# Fitting a minibinder to an HTH cro/C1-type domain-containing protein

How do you cover a surface where aromatic and aliphatic side chains lie among charged ones, without burying a charge that has no partner? That was the problem posed by this HTH cro/C1-type domain-containing protein from Enterobacterales. All structures and outcomes here were computed, so the rankings describe predicted interface quality, untested by experiment.

Target sequence: MAQLPSDSADKQVGQRIQMRRKELGMTAQHLAELVDISHQQLSRYERGTNKINVAHLVNIAVKLNTPISWFFIDCFSTFENDVQKQQDFAPVKDADLKSRLDNIWPRLTHEQRRILIMFLDKYTKQ

Starting two-helix, 64-residue binder: SRERELERERRELLRLLEDLFGYFVAEGVKRGGFSLEEAAQMVADYFEAVRAANEMFDRRLRAL

This is the structural model for those sequences.
Amino acid sequence: MAQLPSDSADKQVGQRIQMRRKELGMTAQHLAELVDISHQQLSRYERGTNKINVAHLVNIAVKLNTPISWFFIDCFSTFENDVQKQQDFAPVKDADLKSRLDNIWPRLTHEQRRILIMFLDKYTKQ
Amino acid sequence: SRERELERERRELLRLLEDLFGYFVAEGVKRGGFSLEEAAQMVADYFEAVRAANEMFDRRLRAL
């Protein structure tokens, strides 16, 4: 397991918020309005001078149409190439996940099923 | 082709992992939230699963 950098994760995540916002041509004022925080608070998040509220980060990720994991890439430089292969993202409602799992499961090999179960074990009792 | 079939399987597994991760983060926020450091640990676990999946698919592609 990669160790977190000694610098604050807030700084690394904040830099990625600014990067993605600018990439989409969005002003800081506009993003702040979309996620219902002050322009000053968003600016502080982007500079890494405040602790980032995870609920705000979830909203930011939705409004930037960006998976939340993308904002943490620079915290874990050894994984950067694998995560950046993913291009499109939209949050999936809970009801759709069961249907997708049922559809995919029979098509997975034993090794693929093991990877999925290892991941799920960290967050469930089954 | 077999190559295109494996790439499709890769995308499907990675999308499922990403969707499940997003679900767990959203549930954590609903249940009272967690710190950015706790979220970073959850992301580290997710990246490990992605790395393992990609290594497996890379091995299978090289075997073609």

Each mutant was built from and compared with the baseline, the best design up to then. Changed residues are always the binder's, and the partners they touch are the target's.

## 1. R51P and M56G

On helix 2, Arg51 rested on target Phe79, and Met56 on Glu111, Gln112 and Ile115. The mutant ranked far worse and could not be placed reliably. Proline and glycine both destabilize helices, so either may have undermined this one.

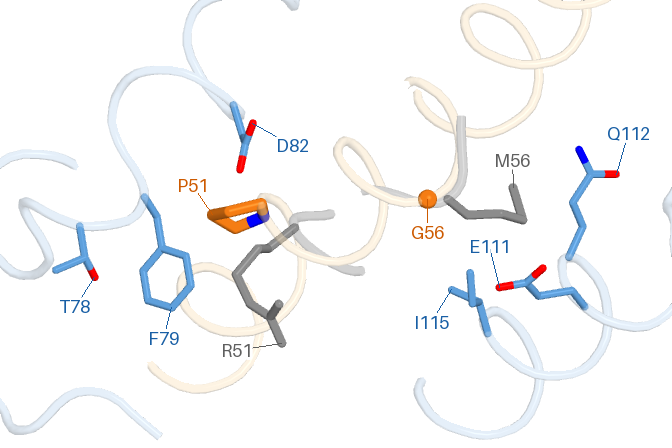
R51P and M56G overlaid on the earlier pose near target Phe79, Gln112 and Ile115, with old side chains gray, new ones orange and target residues blue. The close-ups each come from a single predicted structure, whose polar contacts are dashed; a bond that most other predictions lack is treated as absent in the text.

## 2. F47R

Phe47, on helix 2, lay against target Ser69, Ile73, Phe76, Phe79 and Val83. The predicted effect was neutral. Arginine kept only Phe76, and the contacts do not explain why that loss was tolerated.

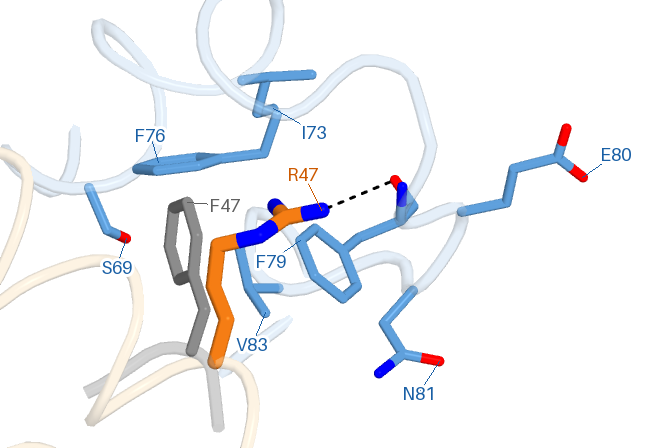
F47R beside target Ile73, Phe76, Phe79 and Val83.

## 3. Y46F

Tyr46, on helix 2, touched target Ser69 and Phe119 and hydrogen-bonded to Gln86. Removing its hydroxyl left the ranking about the same. The ring kept both packing partners, suggesting that the lost bond mattered little.

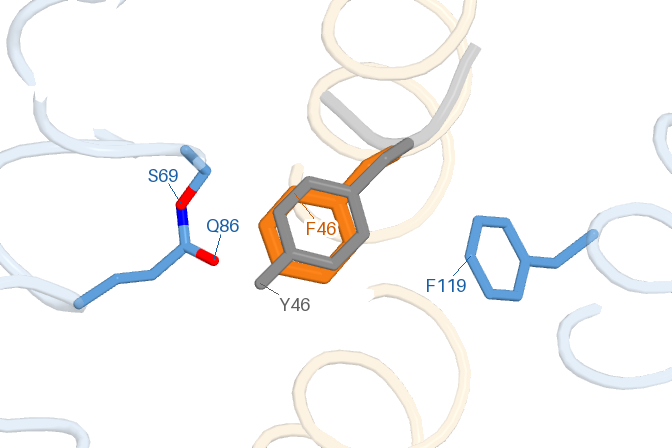
Y46F with target Ser69, Gln86 and Phe119.

## 4. V43L

Val43, on helix 2, sat against target Ser69, Phe72 and Phe76. Leucine was predicted to weaken binding greatly. No dependable pose emerged, perhaps because the longer side chain overfilled a tight space.

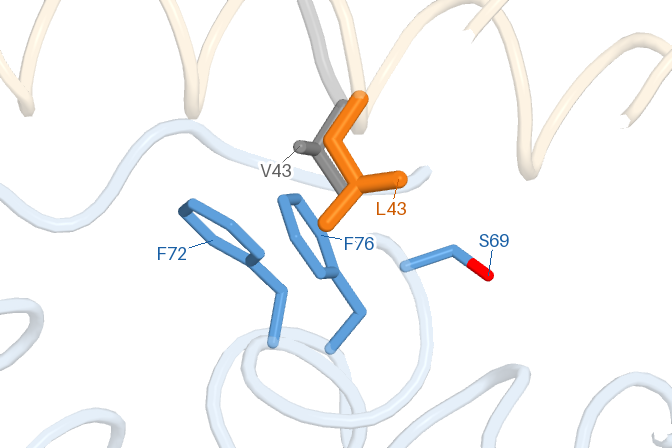
V43L near target Ser69, Phe72 and Phe76.

## 5. F34L

Phe34, in the loop between the binder's helices, contacted target Val54. This mutant ranked better and became the baseline. Leucine still met Val54, and binder Ala39 now reached it too, so a smaller side chain may have allowed a closer approach.

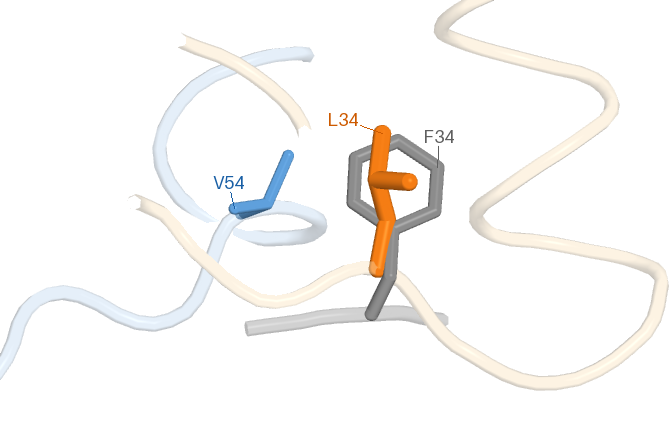
F34L next to target Val54.

## 6. E9T and Q41E

Glu9, on helix 1, only grazed target Arg107, while Gln41, on helix 2, touched Met1. The predicted effect was positive, and both changes were carried forward.

Thr9 packed against Ile104 and hydrogen-bonded to Arg107, whereas Glu41 had no lasting partner. Binder Leu13 also reached Ile104, and binder Arg60 bonded to the Arg107 backbone. A better fit around threonine is plausible, but neither change was tested alone.

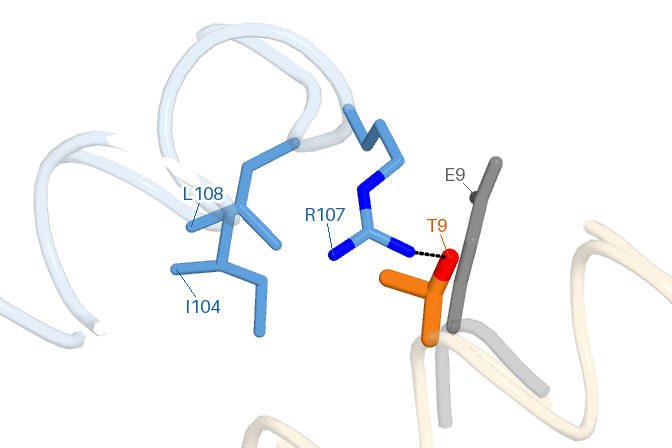
E9T beside target Ile104, Arg107 and Leu108.

## 7. F24M

Phe24, on helix 1, covered target Leu120, Tyr123 and Thr124. The mutant ranked about level with the baseline and was not kept. Methionine settled on Phe119 and Tyr123, apparently trading one hydrophobic arrangement for a comparable one.

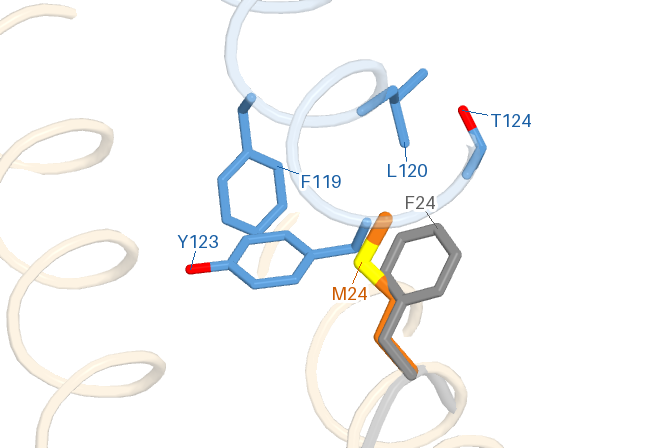
F24M among target Phe119, Leu120, Tyr123 and Thr124.

## 8. Y46F

In this baseline, Tyr46 touched target Ser69 and Phe119 and made a backbone hydrogen bond with Tyr123. Predicted binding was again essentially unchanged. Phenylalanine lost the bond but preserved the packing, which pointed to the ring as the useful part.

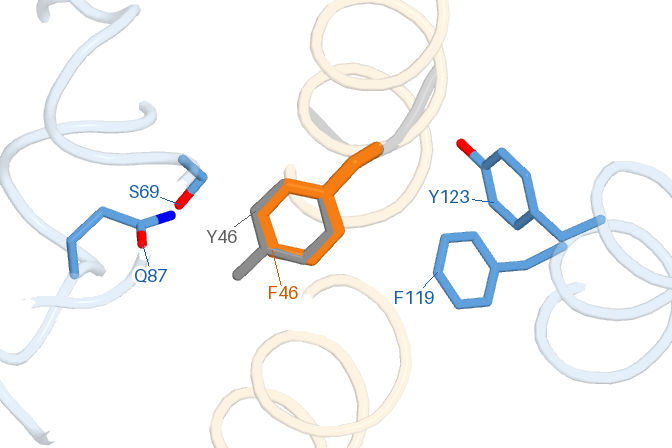
Y46F with target Ser69, Gln87, Phe119 and Tyr123.

## 9. R15K and A39E

Arg15, on helix 1, touched and hydrogen-bonded to target Gln87; Ala39, on helix 2, nestled against Val54 and Phe72. The mutant was expected to be a much weaker binder.

Lys15 merely brushed Arg100, and Glu39 made only glancing contact with Val54, Leu57, Ile68 and Phe72. A carboxylate is costly to strip of water in such nonpolar surroundings, making it the likelier cause, though the changes were not separated.

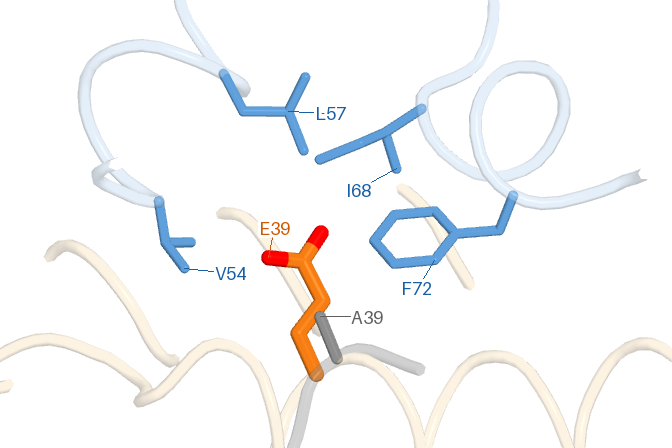
A39E facing target Val54, Leu57, Ile68 and Phe72.

## 10. L20D and L36V

Leu20, on helix 1, contacted target Leu97, Phe119 and Leu120. Leu36, on helix 2, sat among Ala9, Asp10, Val13, Val54 and Phe72. Together the changes had a large negative predicted effect.

Asp20 scarcely reached Leu97 and Leu120, while Val36 touched Ala9, Asp10 and Ile52 but lost the other partners. Charge on a hydrophobic patch, an underfilled pocket, or both could have been responsible.

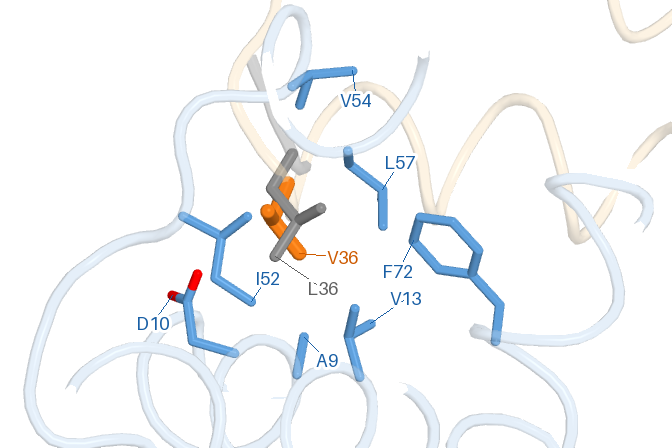
L36V near target Ala9, Asp10, Ile52, Val54 and Phe72.

## 11. A44E

Ala44, on helix 2, touched target Phe76. The ranking hardly moved, so alanine stayed. Glutamate retained that contact, presumably through its nonpolar stem while its charge remained in water.

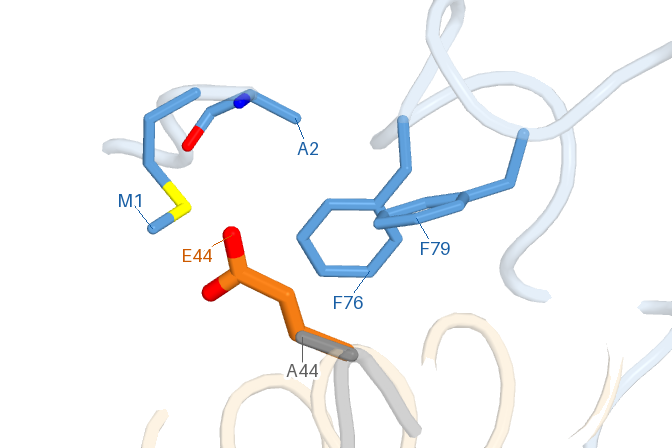
A44E beside target Phe76 and Phe79.

## 12. L13I and L36K

Leu13, on helix 1, leaned on target Ile104, and Leu36 occupied the pocket by Val13, Val54 and Phe72. This pair ranked far worse, with no trustworthy pose. Burying lysine seems the harsher change, but isoleucine may have contributed.

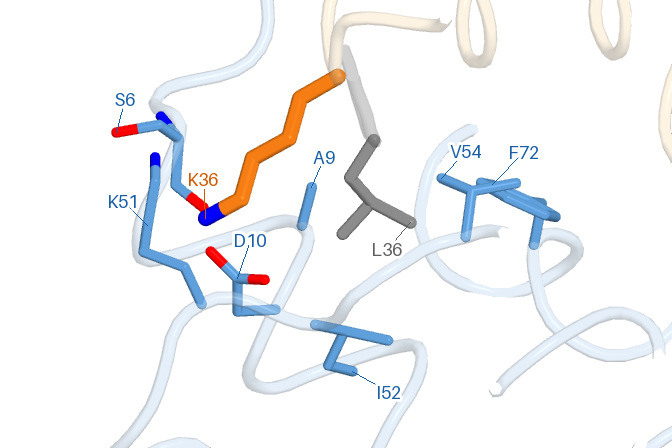
L36K overlaid on the earlier pose near target Ala9, Ile52, Val54 and Phe72.

## 13. F47M

Phe47 now lay on target Ser69, Ile73, Phe76 and Phe79. Methionine was predicted to weaken binding. It kept all but Ser69, while several helix 1 contacts also disappeared. A flexible chain may have matched this aromatic patch less well, although arginine had been tolerated in an earlier baseline.

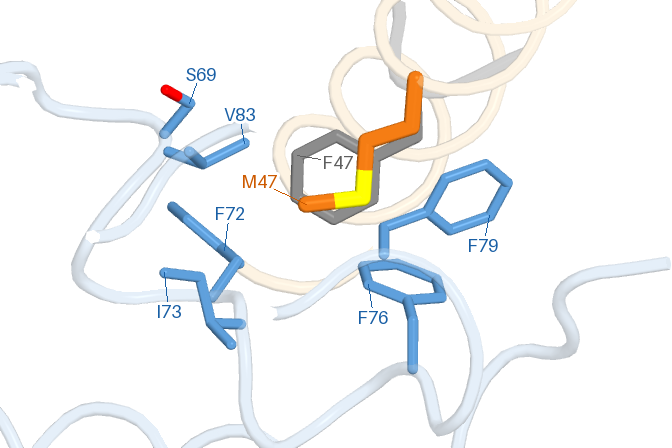
F47M against target Ser69, Ile73, Phe76 and Phe79.

## 14. F47H

Histidine next replaced Phe47 on the same patch. The mutant ranked worse. The smaller, more polar ring held target Phe76 and Phe79 but lost Ser69 and Ile73, suggesting that aromaticity alone was insufficient in this baseline.

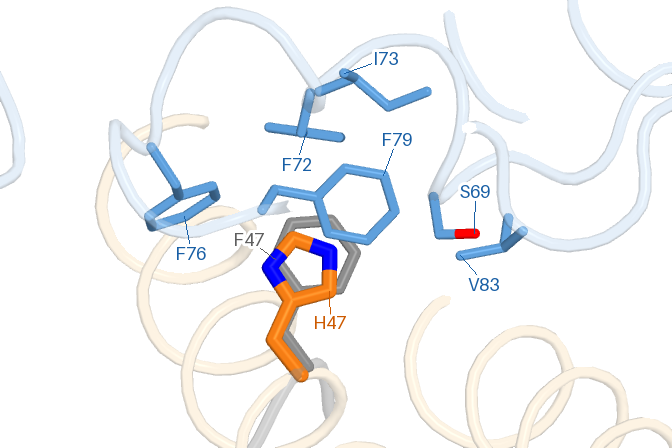
F47H against target Ser69, Ile73, Phe76 and Phe79.

## 15. L36H

Leu36, surrounded by target Ala9, Asp10, Val13, Val54 and Phe72, was changed alone. The predicted effect was strongly negative. Histidine found no stable contact, and binder Ala39 and Ala40 both lost Phe72. The pocket probably needed leucine's shape and nonpolar character, consistent with the valine and lysine mutants.

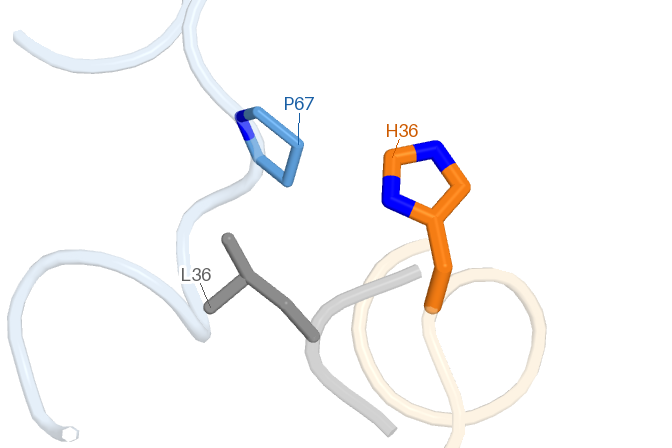
L36H with the previous binder overlaid on the new pose, showing target Pro67.

## 16. F21N

Phe21, on helix 1, pressed against target Ile68, Ser69 and Tyr123. Asparagine was predicted to strengthen binding and was kept. It hydrogen-bonded to Tyr123, and binder Glu48 gained contact with Phe79. The new bond may have helped, but with packing lost here and elsewhere, the contacts only partly explain the gain.

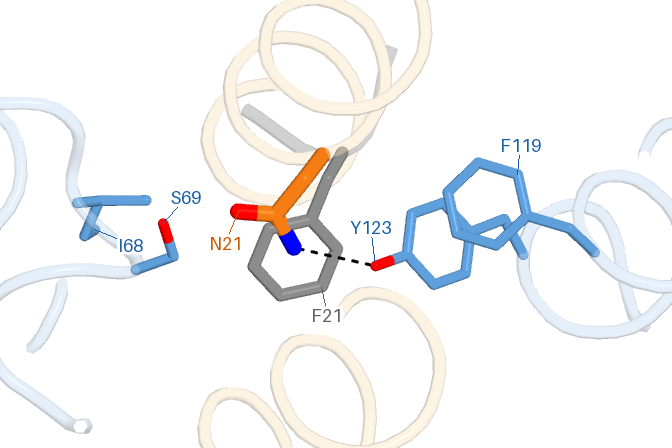
F21N among target Ile68, Ser69, Phe119 and Tyr123.

## What the predictions favor

Mutant 16 was the best design, carrying E9T, F21N, F34L and Q41E. It ranked far better than the start, with a confidently modelled interface.

Final sequence: SRERELERTRRELLRLLEDLNGYFVAEGVKRGGLSLEEAAEMVADYFEAVRAANEMFDRRLRAL

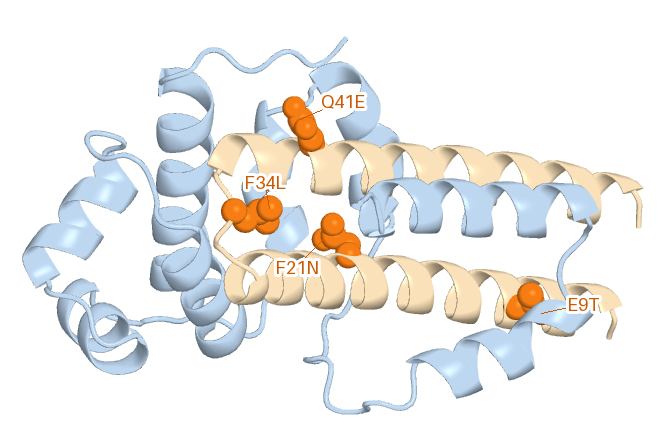
The final complex, with the target pale blue, the binder pale orange and side chains differing from the start as orange spheres.

On binder helix 2, the predictions favor a closely sized hydrophobic face: Leu36 and Ala39 at the target's Val54 and Phe72 patch, Val43 against Phe72, an aromatic ring at 46 against Phe119, and Phe47 against Phe76 and Phe79. In the loop, they prefer leucine to phenylalanine at 34.

On helix 1, they favor nonpolar side chains at 20 and 24 and asparagine at 21 to pair with target Tyr123. Thr9 beside target Arg107 also looks favorable, though it was only tested with Q41E.

They argue against lengthening 43 or putting histidine at 36 or 47. Less certainly, because these changes came in pairs, they also disfavor charge at 20, 36 or 39 and helix breakers in helix 2.